The target is a thioesterase superfamily protein from Actinomycetes.

Target sequence: MAVYRHRVRYHEADAQGFLFNSRYLELADVAMTEFFRSLGWPYRELIACGADPAVVSAHVTYVKPARFDDVLDVDVRCSRVGRSSFQLDMTVTRDADTIALMELVYVNVDAEAARSRPLPEAVAEVLRECAARSANDGEDG

Starting nanobody sequence: QLQLVESGGGLVQAGGSMRLSCAASGTSDVGAMGWHRQAPGKQRELVARIYKKVTYYDDSVKGRFTISRDNTKNTVYLQMNSLKVEDTAVYYCAAYARYDSPEYGLYSQYWGQGTQVTVSS

Predicted complex (target, then binder):
């Protein structure tokens, strides 16, 4: 099940009537926060425990256009967990159609020091649990 | 509509044990579940949380409290051992579940009604 559902707004469409390419990164940001919320880590608690993820790489494949008033679902899976980093793979769909695919790599940062730091173990544990489930795609329920 | 119902609270002497239960009912995509507590005049605070097999505990209860979940009954438990007077509080079950509308799907935190735990010296 997708972690985030979004109806495309008028101001999000470009002159061609399509959801503007950069808006997909905004969807990804909301989906990331909803993903962590579903794991029991709302944003304020996530930051308070020392997990402050920053995007260091984003790769978006635009498969089909989305338009004003479309309802999009964003599914998130964790594909990799490192010491200070993790990767989330996101699929944007409209009904059965794949609209976009996104691969985002995050690093846990100390924003004041502008340096990476290890993921808190509590967060890393839950991400590893999700990564094991994602690696078992097609697992019987 | 997700509903959470706590049970198992009451009065116990310091050093004793107690088990809380929280049954979830309704139709929702339920993520993490947990327990919070609120002592008189204080803010509600996280005690323990569980997502699948992964658990998290507040430092004040580590080694004394154990959270577990029975997915077949959709029920979360809090086993509280070596209770202290400062554990006295109303204990609330919490769950993260997706709120859906035709146009939005976002997670929200749902709460039970609370159950009183009183630890006497």
């Amino acid at each position: 099940m997708a972690v985030y559902r979004h109806r495309v707004r008028y101001h999000e469409a470009d002159a061609q009537g399509f959801l503007f390419n950069s808006r997909y990164l905004e969807l990804a940001d909301v989906a990331m926060t909803e993903f962590f919320r579903s794991l029991g880590w709302p944003y304020r608690e996530l930051i308070a425990c020392g997990a402050d993820p920053a995007v260091v790489s984003a790769h978006v494949t635009y498969v089909k256009p989305a338009r004003f008033d479309d309802v999009l679902d964003v599914d998130v899976r964790c594909s990799r967990v490192g010491r200070s980093s993790f990767q989330l793979d996101m699929t944007v769909t409209r009904d059965a159609d794949t609209i976009a695919l996104m691969e985002l790599v995050y690093v846990n940062v100390d924003a004041e020091a502008a340096r990476s730091r290890p993921l808190p173990e509590a967060v890393a544990e839950v991400l590893r649990e999700c990564a094991a489930r994602s690696a078992n795609d097609g697992e019987d329920g | 509509q997700l509903q959470l119902v706590e049970s198992g609270g009451g009065l116990v002497q310091a050093g004793g044990s107690m088990r809380l239960s929280c049954a979830a009912s309704g139709t929702s995509d339920v993520g993490a579940m947990g327990w919070h507590r609120q002592a008189p005049g204080k803010q509600r605070e996280l005690v323990a949380r569980i997502y699948k097999k992964v658990t998290y505990y507040d430092d004040s209860v580590k080694g004394r409290f154990t959270i577990s979940r029975d997915n077949t009954k959709n029920t979360v438990y809090l086993q509280m051992n070596s209770l202290k007077v400062e554990d006295t509080a109303v204990y609330y079950c919490a769950a993260y579940a997706r709120y859906d509308s035709p146009e939005y799907g976002l997670y929200s935190q749902y709460w039970g009604q609370g159950t009183q735990v009183t630890v006497s010296s």

Every structure and outcome here is computed, with designs judged by scoring a predicted interface rather than by experiment.

## Design 1

Binder R49 touches target G40 and W41 and forms a salt bridge with E45, while binder E103 pairs with target R7. What does R49T+E103Q do?

It is expected to reduce affinity greatly, and no reliable binding pose emerges. Removing both charge pairs is a plausible cause, though their effects cannot be separated.

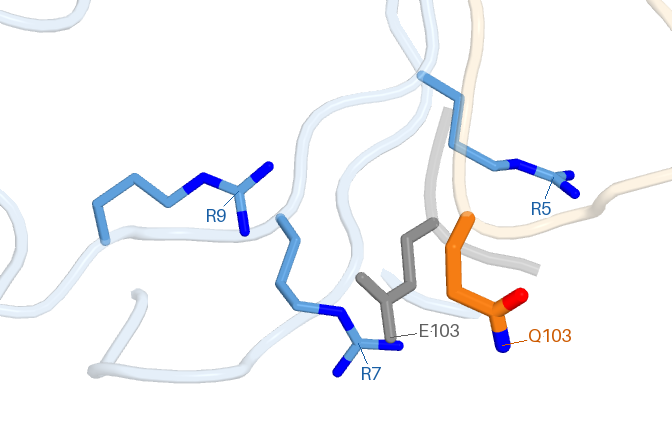
E103Q near target R5, R7 and R9, with the old side chain gray, the new one orange and target residues blue. Only one of the repeated predictions is pictured each time, with dashes for its possible hydrogen bonds; the text counts only contacts that most of the models share.

## Design 2

Binder P102 grazes target R5 and V71, beside the bridge from binder E103 to target R7. How does P102G+E103S fare?

It is far inferior by the score and cannot be placed confidently. Both designs so far remove E103's charge, hinting that it matters, but glycine may also loosen CDR3.

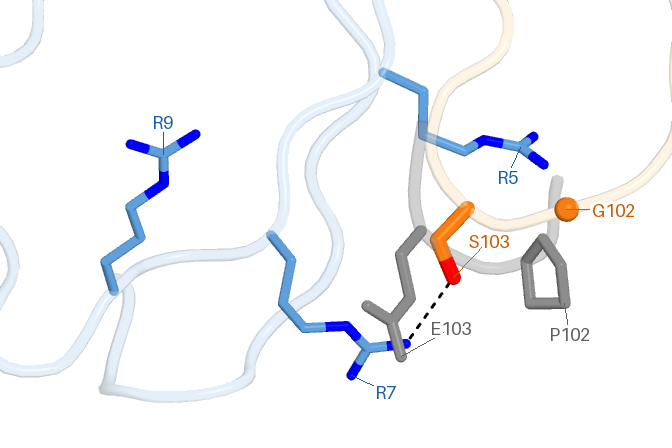
P102G+E103S near target R5, R7 and R9.

## Design 3

Binder S101 makes a backbone hydrogen bond to target R5; binder Y107 makes one to target E34 and rests against V3, R37 and S38. What about S101D+Y107H?

The score is about level, so the start remains the incumbent. Histidine adds hydrogen bonds to target V3 and E34, perhaps offset by lost contacts between CDR2 and target W41, E45 and A122.

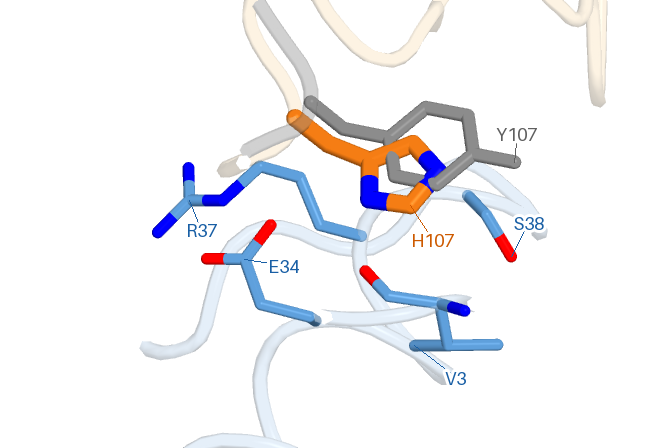
Y107H among target V3, E34, R37 and S38.

## Design 4

Binder G105 pairs backbone to backbone with target R5, and binder L106 lies against target Y4 and E34. What follows from G105L+L106G?

The swap is expected to enhance affinity greatly and becomes the incumbent. L105 keeps the backbone bond and covers target A2, V3, Y4 and R5, while G106 makes little contact. Leucine probably fits this strand better from 105, although neither mutation is tested alone.

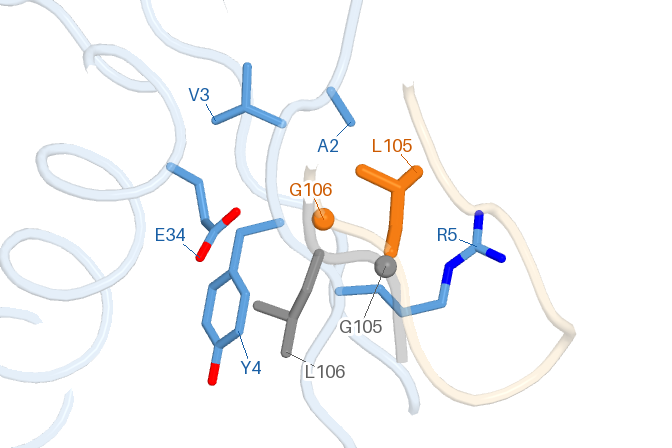
G105L+L106G beside target A2, V3, Y4, R5 and E34.

## Design 5

Binder G106 only brushes target V3 and E34. How does G106R compare?

It is inferior by the score. Arginine gains no real contact, while binder D100 loses a salt bridge to target R5 and binder Y104 loses its packing against target Y4. A long side chain here may disturb the loop.

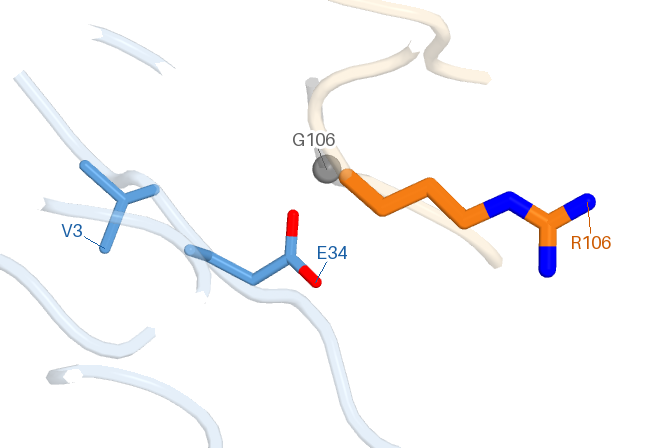
G106R near target V3 and E34.

## Design 6

Binder R98 touches target M1 and hydrogen-bonds to the A2 backbone; binder G106 skims target V3 and E34. What does R98Y+G106E bring?

A large loss of affinity is predicted, with no dependable pose. Glutamate might be repelled by target E34 or restrict the loop, but either mutation could be responsible.

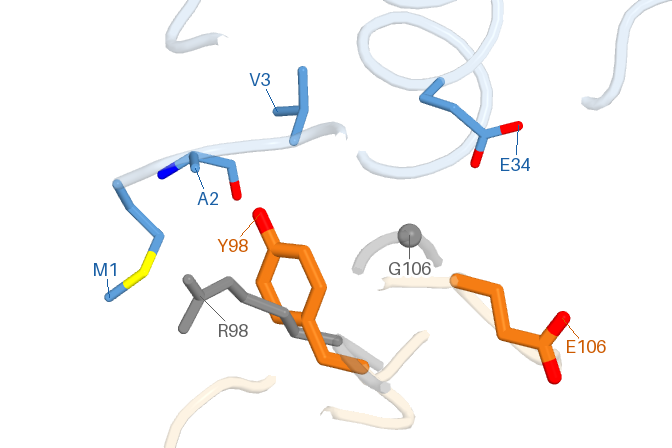
R98Y+G106E near target M1, A2, V3 and E34.

## Design 7

Binder K52 lies against target E129 and the similarly positive R133, and binder D100 pairs with target R5. What is the effect of K52Q+D100W?

It is expected to reduce affinity sharply. Q52 replaces a like-charge contact with a hydrogen bond to target R133, but W100 hardly reaches target R5. The lost salt bridge seems the likelier cause.

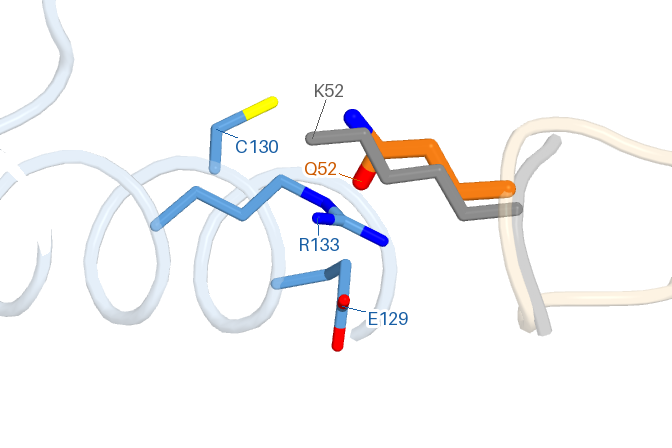
K52Q beside target E129, C130 and R133.

## Design 8

Binder Y96 sits against target R37, G40 and P42, while binder R98 engages target M1 and A2. Where does Y96F+R98K rank?

It roughly ties with the incumbent, which stays. F96 keeps the same packing, suggesting the hydroxyl is dispensable. K98 leaves target M1 but still bonds to the A2 backbone.

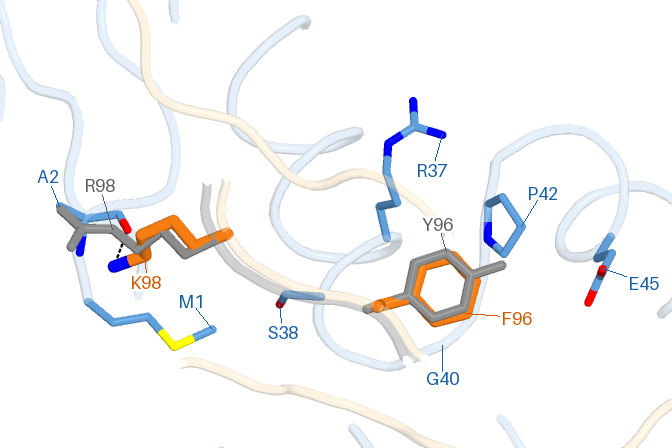
Y96F+R98K with target M1, A2, R37, G40 and P42.

## Design 9

Binder L105 covers target A2 through R5, and binder Y107 meets target V3, E34, R37 and S38. How does L105Q+Y107H perform?

By the score it is far inferior. Q105 hydrogen-bonds to target A2 but stops packing against A2 and Y4, whereas H107 keeps tyrosine's contacts. Since histidine was tolerated in design 3, losing leucine's nonpolar surface probably matters more.

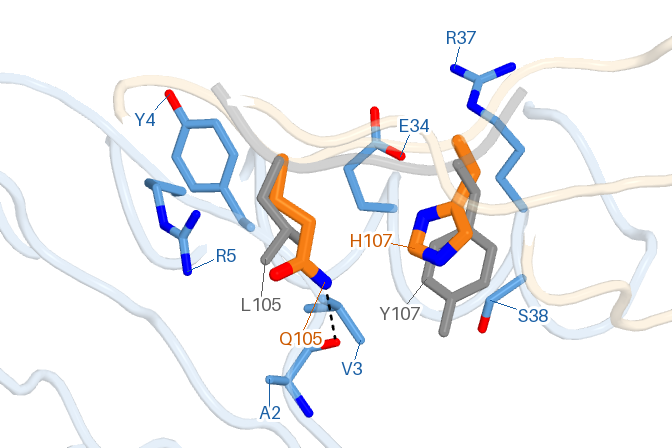
L105Q+Y107H beside target A2 through R5, E34, R37 and S38.

## Design 10

Binder R98 contacts target M1 and A2, close to the positive R5. What does R98K do alone?

Predicted affinity is essentially unchanged, and the incumbent stands. Lysine keeps the bond to the target A2 backbone without packing against M1, so that bond may be this position's main contribution.

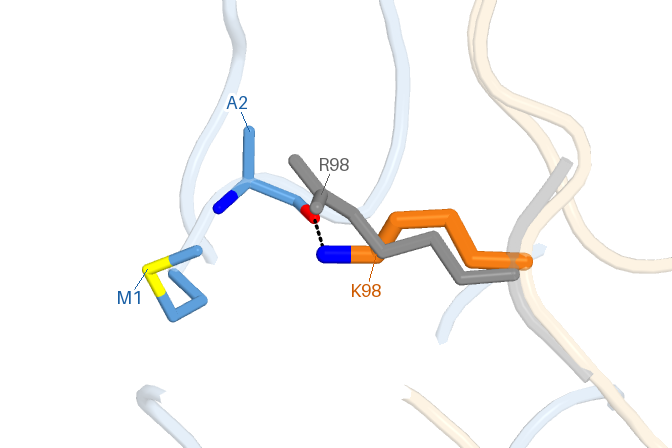
R98K near target M1 and A2.

## Design 11

Binder K52 touches target E129 and R133, and binder R98 touches target M1 and A2. What comes of K52R+R98Y?

It scores about the same and is not carried forward. R52 mirrors lysine's contacts, and Y98 still packs against target M1 and bonds to A2. Tolerance of tyrosine here points toward G106E as the problem in design 6.

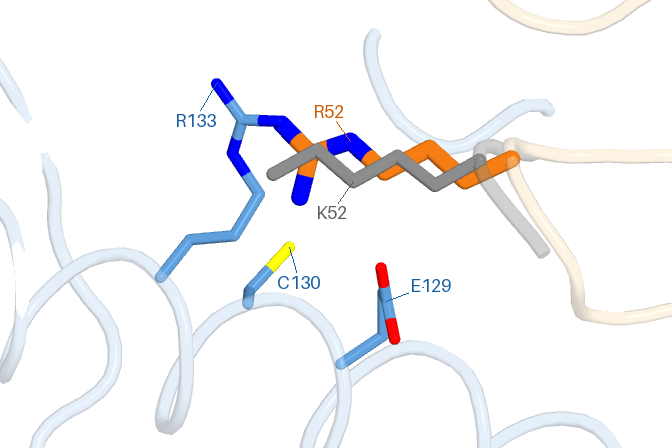
K52R beside target E129, C130 and R133.

## Design 12

The ring of binder Y96 lies on target R37, G40 and P42. How does Y96R compare?

It is expected to reduce affinity greatly, and no trustworthy pose results. Given that phenylalanine was tolerated, this site probably prefers a neutral ring to a positive charge beside target R37.

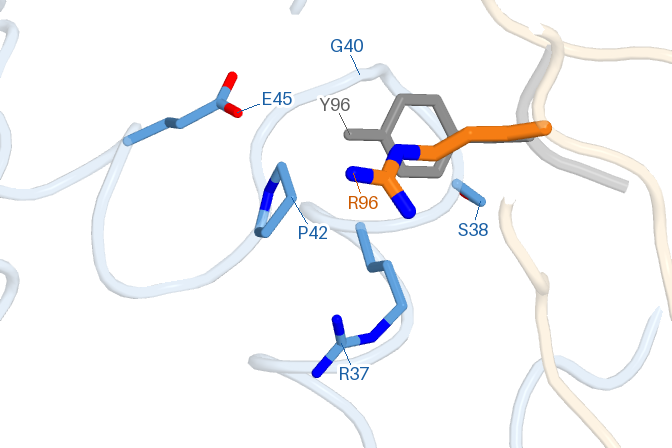
Y96R near target R37, S38, G40, P42 and E45.

## Design 13

Binder L105 lines target A2 through R5, while binder Y107 spans target V3 and the helix bearing R37 and S38. What happens with L105V+Y107L?

The design is far inferior by the score, and its pose is uncertain. Shorter valine and the loss of a ring may leave both sites underfilled, though no contacts confirm this.

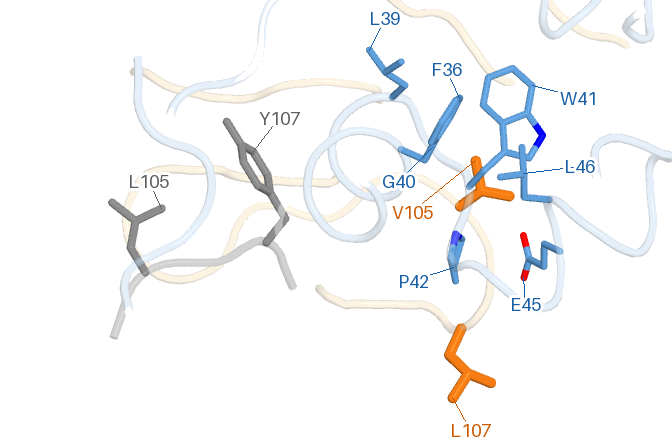
L105V+Y107L laid onto the earlier design's pose, with target F36, L39, G40, W41, P42, E45 and L46.

## Design 14

In CDR1, binder D29 rests against target M1. What does D29Y change?

It is expected to enhance affinity and becomes the incumbent. Y29 touches the same methionine, whose nonpolar side chain probably suits an aromatic ring better than a carboxylate.

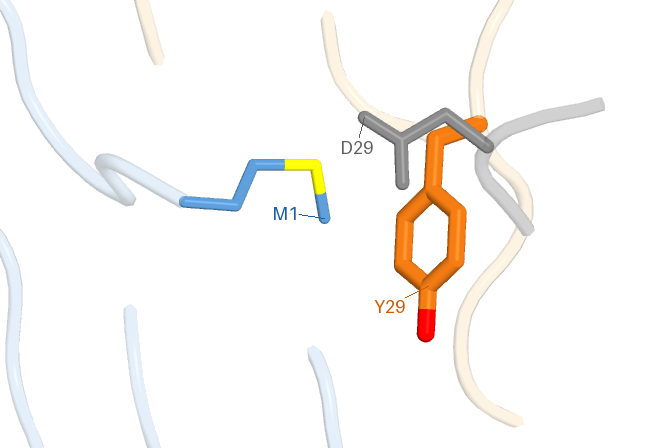
D29Y beside target M1.

## Design 15

Binder R98 contacts target M1 and bonds to A2, while binder Y104 now only grazes target Y4 and R5. How does R98L+Y104W fare?

It ranks far below the incumbent. W104 packs against target Y4, but L98 merely brushes target V3. Arginine, lysine and tyrosine side chains can all donate a hydrogen bond to target A2; leucine's cannot, which may explain the drop, although W104 could contribute.

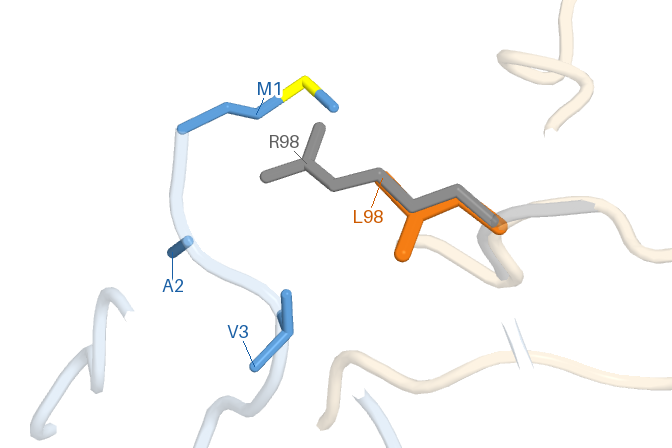
R98L near target M1, A2 and V3.

## Design 16

Binder R49 currently lies against target G40 and W41, and binder Y104 lightly touches target Y4 and R5. What results from R49K+Y104T?

It is superior by the score and becomes the incumbent. K49 keeps target W41, bonds to the G40 backbone and pairs with E45, while T104 scarcely meets target R5. Those bonds may help, but they also appeared in designs 8 and 11 without a gain, so the smaller residue at 104 may matter too.

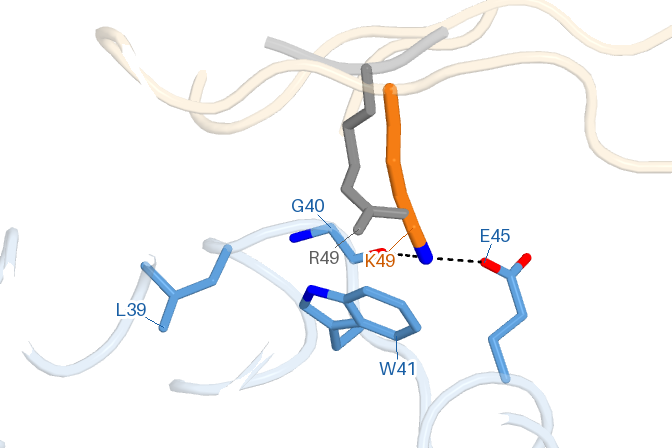
R49K beside target L39, G40, W41 and E45.

## Design 17

Binder Y56 sits against target W41 and A122. What is the effect of Y56F?

Expected affinity stays about the same, so tyrosine is retained. F56 keeps both contacts, suggesting that the ring does the work.

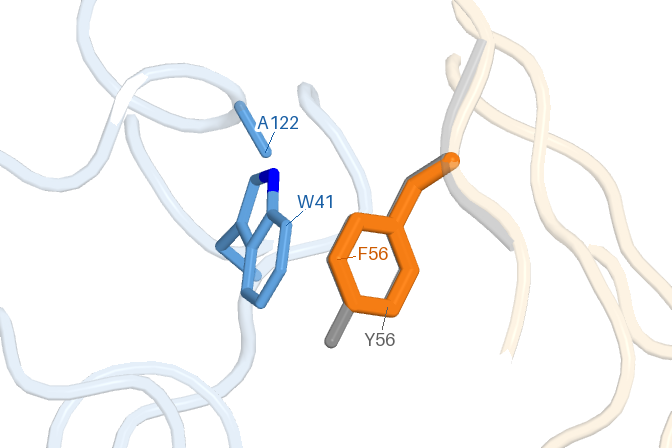
Y56F beside target W41 and A122.

## What the predictions favor

Design 16 is the best overall, carrying D29Y+R49K+Y104T+G105L+L106G. Its modelled interface is confident, and its predicted affinity is far above that of the start.

Final sequence: QLQLVESGGGLVQAGGSMRLSCAASGTSYVGAMGWHRQAPGKQRELVAKIYKKVTYYDDSVKGRFTISRDNTKNTVYLQMNSLKVEDTAVYYCAAYARYDSPETLGYSQYWGQGTQVTVSS

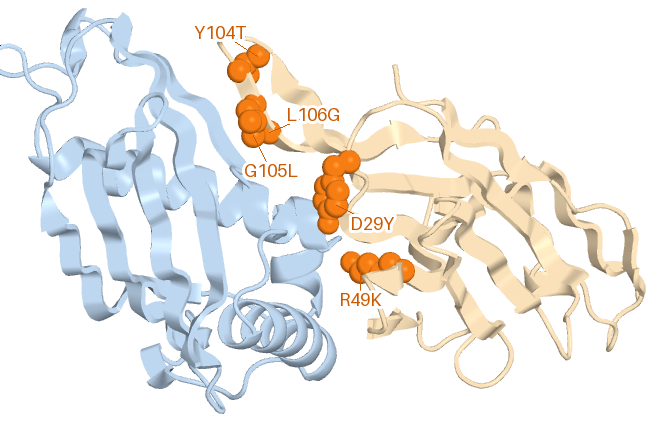
The final complex, with the target pale blue, the binder pale orange and side chains that differ from the start as orange spheres.

Along the target's N-terminal strand, the predictions favor a binder with backbone pairing and leucine at 105, followed by glycine at 106. They also favor an aromatic residue at 29 against target M1, a hydrogen-bond donor at 98 for target A2, and acids at 100 and 103 facing target R5 and R7. The evidence for those acids comes only from paired mutations.

Around the target helix ending at L39 and the loop after it, the binder is best served by rings at 56, 96 and 107 and a positive residue at 49 near target E45. Binder A32 also meets this helix, and binder Y51, K52 and V54 cover the target's C-terminal helix, though of these only 52 is varied.

Changes to avoid in the binder are arginine at 96, long charged residues at 106 and, less certainly, polar or smaller residues at 105, leucine at 98 and loss of either acid. Extra hydrogen bonds do not reliably raise predicted affinity when packing or a salt bridge is given up alongside them.